Target, a bacterial colicin/pyocin immunity protein: MPMTYEEYLDEVTTLITEKYDLEDEAAIALVMAAQDKEYFCPHDDDPALRNLEQAHADARKLFKERQNFLA

Starting antibody Fv: VH: EVQLQESGPGLVKPSETLSLTCTVSGFSLSSYAVSWVRQPPGKGLEWLGVMTLKGKARYNSVFKSRLTISKDNSKNQVSLKLSSVTAADTAVYYCARRQFGRRGLAYWGQGTLVTVSS VL: DIVLTQSPDSLAVSLGERATINCRASESLLRFGINRLHWFQQKPGQPPKLLIYRASTRVSGIPDRFSGSGSRTDFTLTISSLQAEDVAVYYCHQRRNNRHTFGGGTKVEIK

Modelled complex:
């Protein structure tokens, strides 16, 4: 079964904690901030984006640009 | 196909260091964290720690002073060292990994029994 | 650390009867509308086997008689009609902050 949008956000959150050693609450706040800036809107049109490679790419981008997302 | 395999000596003397290796295949250690879990005979599951993707480890606070987890991405290996062992450290030792899209530990090695005995 | 408390410690159930296992978490496991609690089955001499993830989703190939329910802090694993092959120890599990904890386990036996 395909991953739901909420499961995908949970996956990206998990990867941020695993890749960058953030605590859950910090990773959740970052993902929510990115969502509030409409970062994940392409998922409305293309659930195929919910894959391993994209999840790692999103985790990397959110973390590297976290000051921009949290501003 | 995802596989994890524990290896190491089955017998360790008290006060010495227990050393185990988890060899993985079918995935990259840069893509998934690997946990160590142990189970003393007749007892429950005890999480020891996790090796994260960038090479940092997190440890169960009970074991933190004696425990080192490390990895070698090029060899597809995650290593466990537990120092100053006693009979209480006799257990089956597992390595395990979650499945993409789930948080549960879906993939486990077969486990290796380590007995701490004179 | 999040403590998971399972009850009962052991359970004897007749074949074909219902087995009910409870797990209580010391803090809510709900985030993004997802309960981050998982259930394992472990038979003697085998590694744990993931049965149910995110409280209620069965792993592919797990029989329909296994179901998970509950939310936030209170979770239940139900085996609706116990079979001989279901004799095992069952564990709940969580992994907040990459710090995993397991419940103490519930041993299920045939009465």
């Amino acid at each position: 079964m395909p991953m739901t949008y909420e499961e995908y956000l949970d996956e990206v959150t998990t990867l941020i904690t695993e890749k960058y050693d953030l605590e859950d609450e910090a990773a959740i706040a970052l993902v929510m901030a990115a969502q509030d800036k409409e970062y994940f809107c392409p998922h409305d049109d293309d659930p195929a984006l919910r894959n391993l490679e994209q999840a790692h790419a999103d985790a990397r981008k959110l973390f590297k640009e976290r000051q921009n997302f949290l501003a | 196909e995802v596989q994890l395999q524990e290896s190491g000596p089955g017998l360790v003397k008290p006060s010495e260091t227990l050393s185990l290796t988890c060899t993985v295949s079918g995935f990259s250690l840069s893509s998934y964290a690997v946990s160590w879990v142990r189970q003393p005979p007749g007892k429950g599951l005890e999480w020891l720690g996790v090796m994260t993707l960038k090479g940092k480890a997190r440890y169960n606070s009970v074991f933190k002073s004696r425990l080192t987890i490390s990895k070698d991405n090029s060899k597809n290996q995650v290593s466990l060292k537990l120092s100053s062992v006693t009979a209480a450290d006799t257990a089956v030792y597992y390595c395990a990994r979650r499945q993409f899209g789930r948080r549960g530990l879906a993939y486990w090695g077969q486990g290796t029994l380590v007995t701490v005995s004179s | 650390d999040i403590v998971l408390t399972q009850s009962p410690d052991s359970l004897a159930v007749s074949l074909g009867e219902r087995a009910t296992i409870n797990c209580r978490a010391s803090e809510s496991l709900l985030r993004f509308g997802i309960n981050r609690l998982h259930w394992f089955q472990q038979k003697p001499g085998q590694p744990p086997k993931l049965l149910i993830y995110r409280a209620s989703t069965r792993v592919s190939g797990i029989p329909d008689r296994f179901s998970g329910s509950g939310s936030r802090t209170d979770f239940t694993l139900t085996i609706s009609s116990l079979q001989a092959e279901d004799v095992a120890v069952y564990y709940c599990h969580q992994r907040r902050n990459n710090r995993h904890t397991f419940g103490g386990g519930t041993k299920v036996e045939i009465k």

The site was largely helical and acidic, with carboxylates from E6 to E25 beside nonpolar patches around L9, V31 and M32 and around M3, L52 and A55. All structures and binding effects described here were computed, not measured.

Antibody residues are marked HC (heavy chain) or LC (light chain), and unmarked residues belong to the target. Numbering is sequential along each chain.

## Step 1: HC T52L

In simulations of the complex, the HC T52L variant bound far more favorably than the starting design. The CDR-H2 threonine had only grazed E18, whereas leucine packed against E18 and D21, and HC A33 lost its packing on E18. The longer nonpolar side chain probably covered the carbon portions of these acids better. This variant became the current lead.

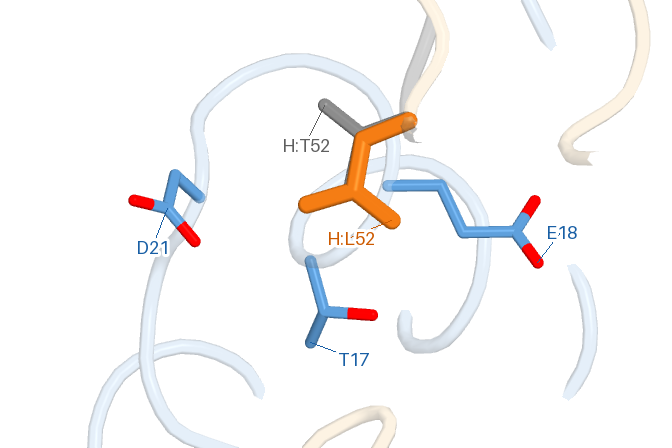
HC T52L beside T17, E18 and D21, with the old side chain gray, the new one orange and target residues blue. The close-ups each come from a single predicted structure, whose polar contacts are dashed; the description keeps to bonds found in a majority of the models.

## Step 2: LC R36F and LC Y53F

Swapped into the current lead, LC R36F and LC Y53F left predicted binding about the same. In CDR-L1, LC 36 traded a salt bridge with D10 for packing against it, while framework position LC 53 had no lasting target contact either way. A new salt bridge from HC K56 to D21 may have offset the lost one. Neither swap was kept.

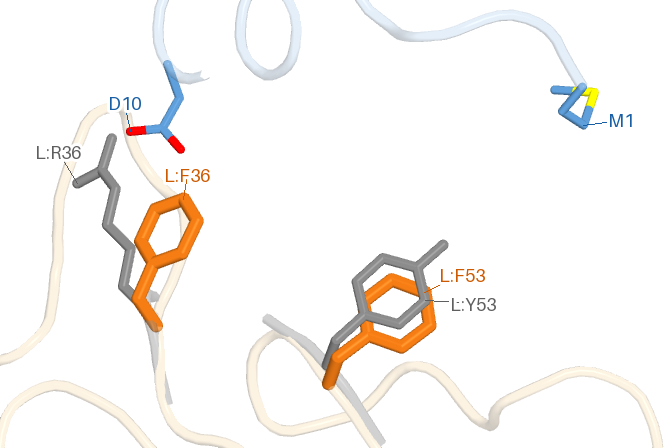
LC R36F and LC Y53F, shown with M1 and D10.

## Step 3: HC F100W

Had HC F100W been adopted, the target would have been held more weakly, according to the prediction. Both rings at this CDR-H3 position lay against M3, E11, N51, L52 and A55. Elsewhere, HC Y32 came off L52 and LC I34 came off E6, so the larger ring may have shifted the fit. Phenylalanine stayed.

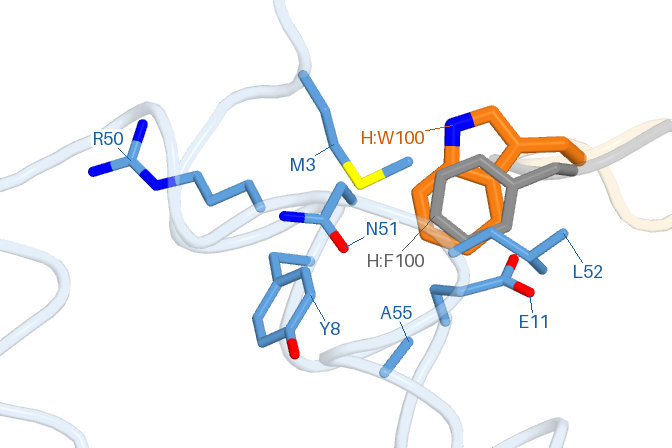
HC F100W among M3, Y8, E11, N51, L52 and A55.

## Step 4: HC F100E and LC R96K

In terms of modelled binding, HC F100E with LC R96K was a setback from the current lead. Glutamate kept only L52 of the ring's partners and brought negative charge toward an acidic surface. In CDR-L3, lysine packed against D24, which arginine had merely brushed. Losing the ring seemed the likelier cause, though the swaps were not separated. Both were dropped.

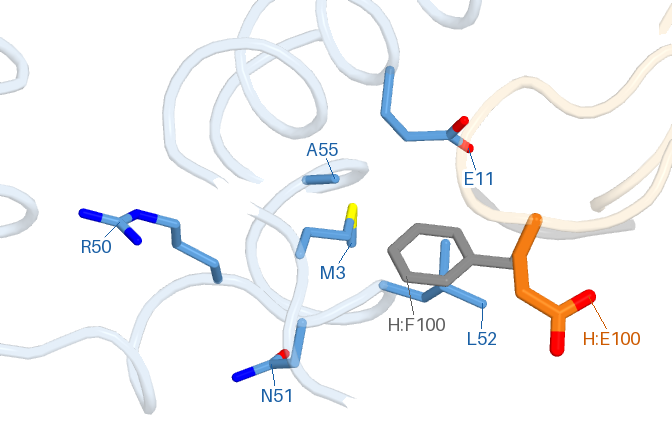
HC F100E with M3, E11, N51, L52 and A55.

## Step 5: HC S30R and HC G101N

Binding was computed for HC S30R with HC G101N, and the result was rough parity with the current lead. In CDR-H1, arginine lost serine's faint contact with H56. In CDR-H3, asparagine preserved the backbone hydrogen bond to E11 and added packing against M3, to no evident net benefit. The lead was unchanged.

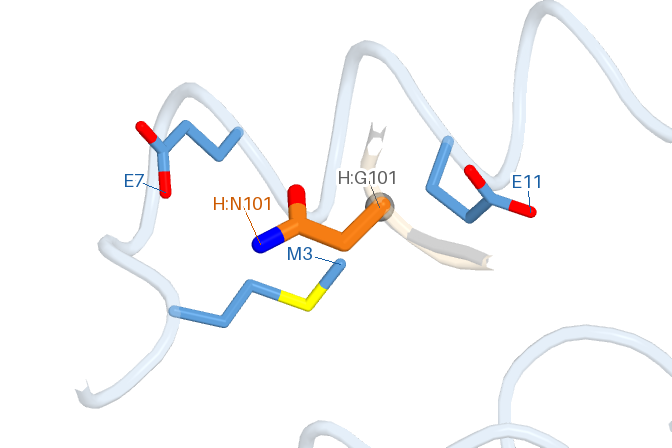
HC G101N near M3, E7 and E11.

## Step 6: HC L53V and LC N97F

Next came HC L53V with LC N97F. The pair hurt predicted binding badly. In CDR-H2, valine retained leucine's backbone hydrogen bond with E18 and its packing on E18 and K19. In CDR-L3, phenylalanine extended the packing to E25 and kept its backbone bond to D24, but lost asparagine's side-chain hydrogen bonds to E23 and the D24 backbone. A nonpolar ring plausibly suited this acidic stretch poorly, although the shorter valine may also have cost something. Neither was kept.

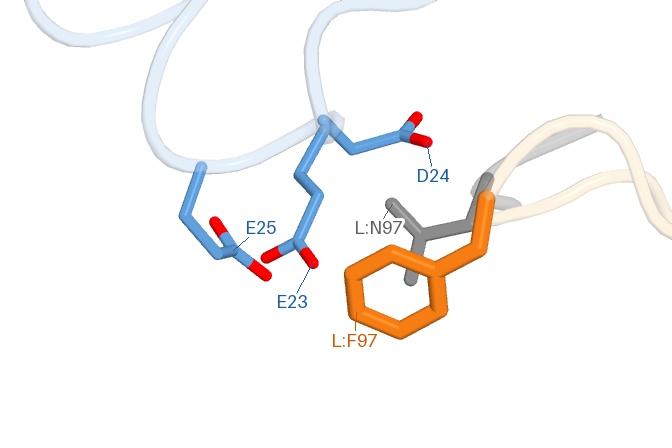
LC N97F against E23, D24 and E25.

## Step 7: HC S31D

In simulations, the HC S31D variant bound about as favorably as the current lead. The CDR-H1 serine had skimmed H56, and aspartate made similarly marginal contact with L15, L52 and H56. Neither residue engaged firmly, which may explain the indifference. The swap was not carried forward.

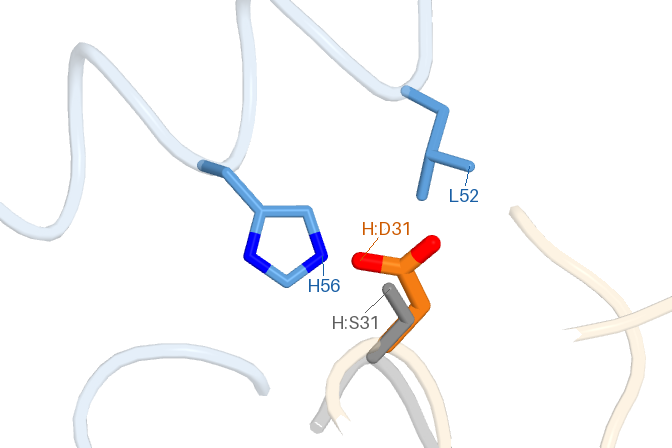
HC S31D near L52 and H56.

## Step 8: HC R58L and LC N98Y

Introduced into the current lead, HC R58L and LC N98Y greatly impaired modelled binding. Leucine in CDR-H2 gave up arginine's salt bridges with D21 and E23 and scarcely reached D21. Tyrosine in CDR-L3 still bonded to the T17 backbone and added a bond to that of L22, but replaced the hydrogen bond to the T17 side chain with packing. Lost charge pairing, added bulk or both could have been responsible. The lead stood.

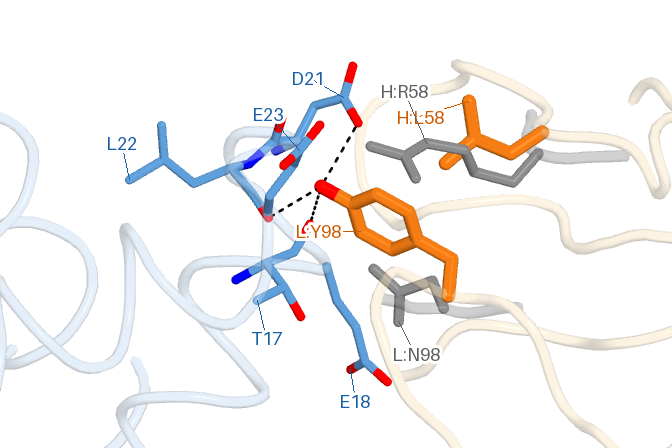
LC N98Y and HC R58L with T17, E18, D21, L22 and E23.

## Step 9: HC S31T and LC R99L

With HC S31T and LC R99L in place, the target was expected to be held more tightly. Where serine had hardly met H56, threonine packed against L52 and H56 and made a backbone hydrogen bond to H56. LC 99, in CDR-L3, had no stable target contact as either residue. The contacts pointed to threonine's extra methyl group, but an indirect effect of the leucine could not be excluded. Both swaps entered the current lead.

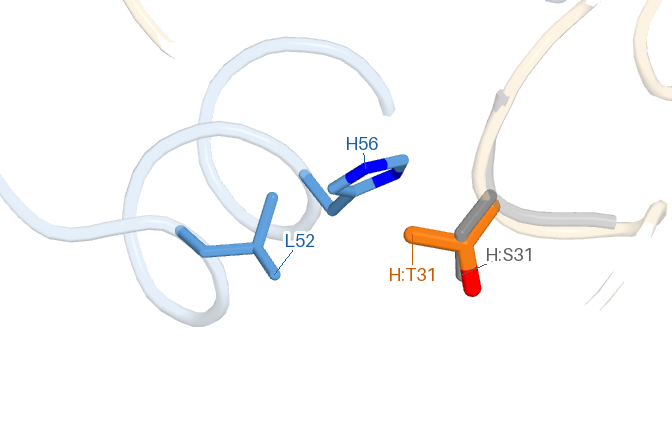
HC S31T beside L52 and H56.

## Step 10: HC L53A

For predicted binding, HC L53A was a large move backward from the current lead. Alanine kept the backbone hydrogen bond with E18 but lost the packing on E18 and K19, and HC T31 lost its hold on L52 and H56. Side-chain bulk here apparently both covered the target and supported the neighboring loop. Alanine was discarded.

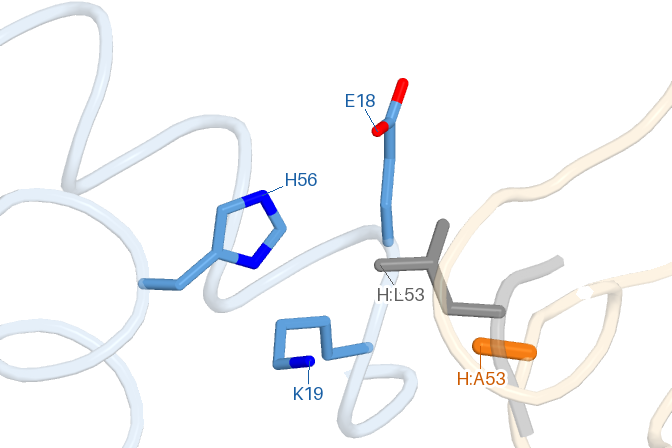
HC L53A with E18, K19 and H56.

## Step 11: HC L53I and HC R103G

When binding was modelled for HC L53I with HC R103G, the result was a gain over the current lead. Isoleucine preserved leucine's contacts with E18 and K19. Glycine in CDR-H3 surrendered a salt bridge with D10 and a hydrogen bond to T14. Elsewhere, HC Y32 gained packing on L52 and HC R98 on E18, while HC K54 came close to the like-charged K19. These mixed changes did not readily explain the gain. Both swaps were carried forward.

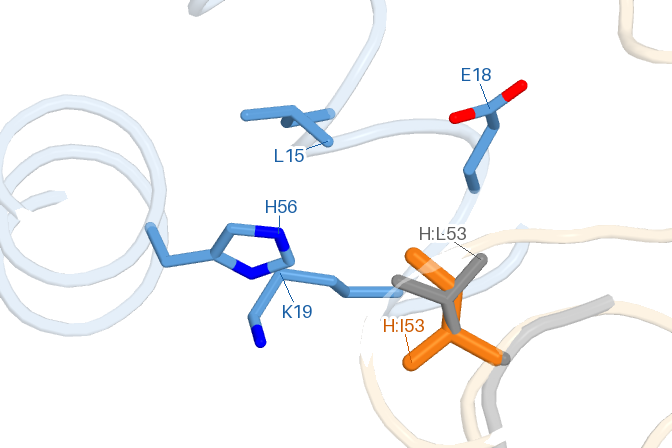
HC L53I with L15, E18, K19 and H56.

## Step 12: HC A33H and LC R36D

This step paired HC A33H with LC R36D. Together they hurt predicted binding. Histidine in CDR-H1 packed against and hydrogen-bonded to E18, which alanine had only grazed, but HC L52 lost its own packing there. Aspartate at LC 36 forfeited salt bridges with D10 and D24 and was probably repelled by those acids. Either swap could have contributed, and neither was kept.

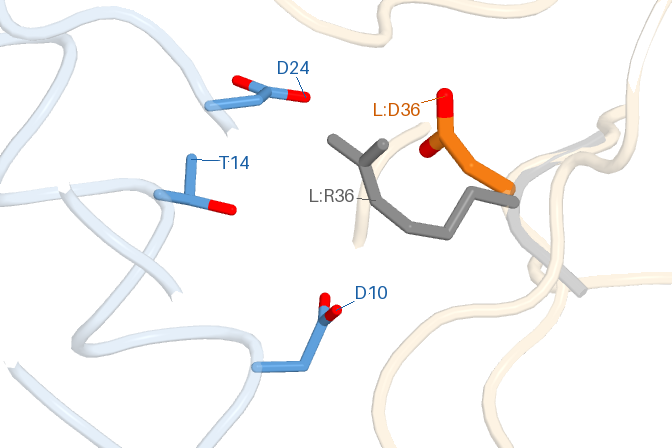
LC R36D with D10, T14 and D24.

## Step 13: HC F100M and LC N98L

In the simulated complex, the variant with HC F100M and LC N98L bound far less favorably than the current lead. Methionine, like glutamate earlier, retained only L52 of the ring's partners. Leucine at LC 98 packed against T17 and E18 but lost the hydrogen bond to the T17 backbone. Nonpolar character alone seemed a poor substitute for a broad ring, a polar amide or both. The pair was dropped.

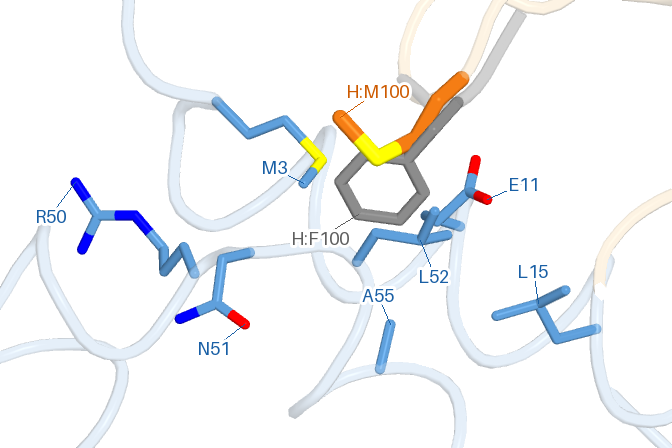
HC F100M among M3, E11, L15, N51, L52 and A55.

## Step 14: HC K56R

Placed in the current lead, HC K56R did not appreciably alter computed binding. Lysine and arginine both rested against D21 from CDR-H2, suggesting that either long, basic side chain served. Lysine stayed.

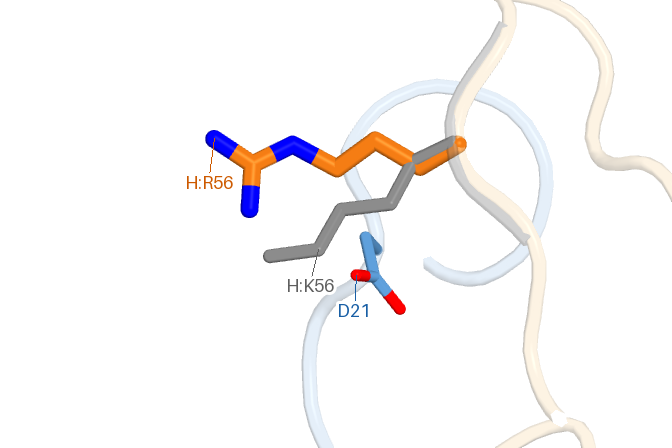
HC K56R beside D21.

## Step 15: HC F100W

Had HC F100W been adopted in this later lead, the predicted hold on the target would have been about equally tight. Tryptophan kept all of phenylalanine's partners and also reached Y8. The neighboring contacts lost in step 3 were not lost this time, so tolerance of the larger ring seemed to depend on the surrounding design. Phenylalanine was retained.

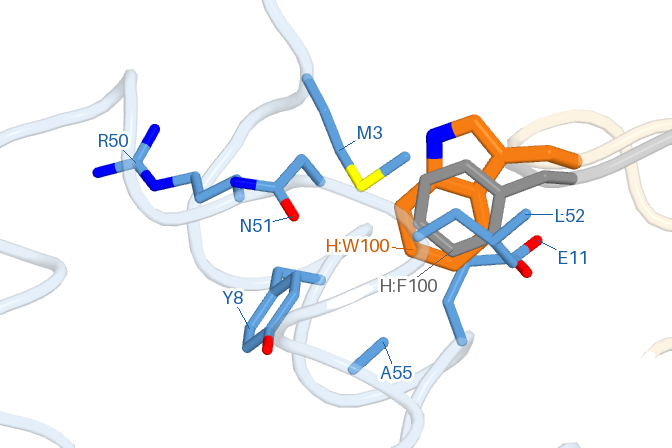
HC F100W with M3, Y8, E11, N51, L52 and A55.

## Step 16: HC G101A

In terms of modelled binding, HC G101A was neither a clear gain nor a clear loss. Like asparagine before it, alanine added packing on M3 and kept the backbone hydrogen bond to E11. The backbone therefore appeared to matter more than the side chain here. Glycine stayed.

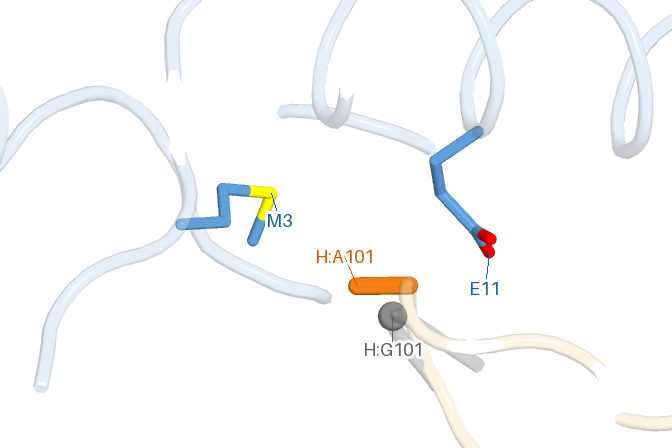
HC G101A near M3 and E11.

## The resulting design

The best design came from step 11 and carried HC S31T, HC T52L, HC L53I, HC R103G and LC R99L. It was predicted to bind far better than the start, with a confidently modelled interface.

Final sequence: VH: EVQLQESGPGLVKPSETLSLTCTVSGFSLSTYAVSWVRQPPGKGLEWLGVMLIKGKARYNSVFKSRLTISKDNSKNQVSLKLSSVTAADTAVYYCARRQFGRGGLAYWGQGTLVTVSS VL: DIVLTQSPDSLAVSLGERATINCRASESLLRFGINRLHWFQQKPGQPPKLLIYRASTRVSGIPDRFSGSGSRTDFTLTISSLQAEDVAVYYCHQRRNNLHTFGGGTKVEIK

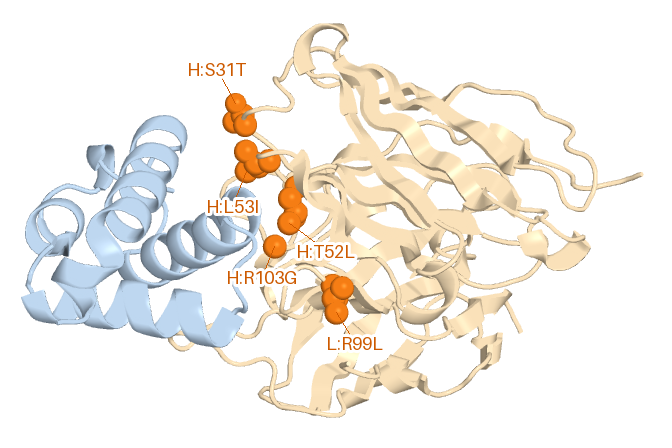
The whole final complex, with the target pale blue, the antibody pale orange and side chains that differ from the start as orange spheres.

## What the target wanted

The predictions favored sizeable aliphatic side chains over E18, K19 and D21: leucine at HC 52, and isoleucine or leucine at HC 53. They also favored an aromatic ring at HC 100 against M3, L52 and A55, where tryptophan offered no advantage over phenylalanine. Threonine at HC 31 appeared to suit L52 and H56, though it was tested only in a pair.

Around this packing, the best design met the target's acids with arginines at HC 58, HC 98, LC 31, LC 36, LC 54 and LC 95, and made hydrogen bonds through asparagines at LC 97 and LC 98. Not every salt bridge was needed, since HC R103 was removed in an improved variant and LC R36 in a neutral one.

The clearest thing to avoid was trimming HC 53 to alanine. On the less direct evidence of paired swaps, the predictions also disfavored removing the HC 100 ring, placing acids at HC 100 or LC 36, losing the charge at HC 58, and replacing the asparagines at LC 97 and LC 98 with bulkier, more hydrophobic residues.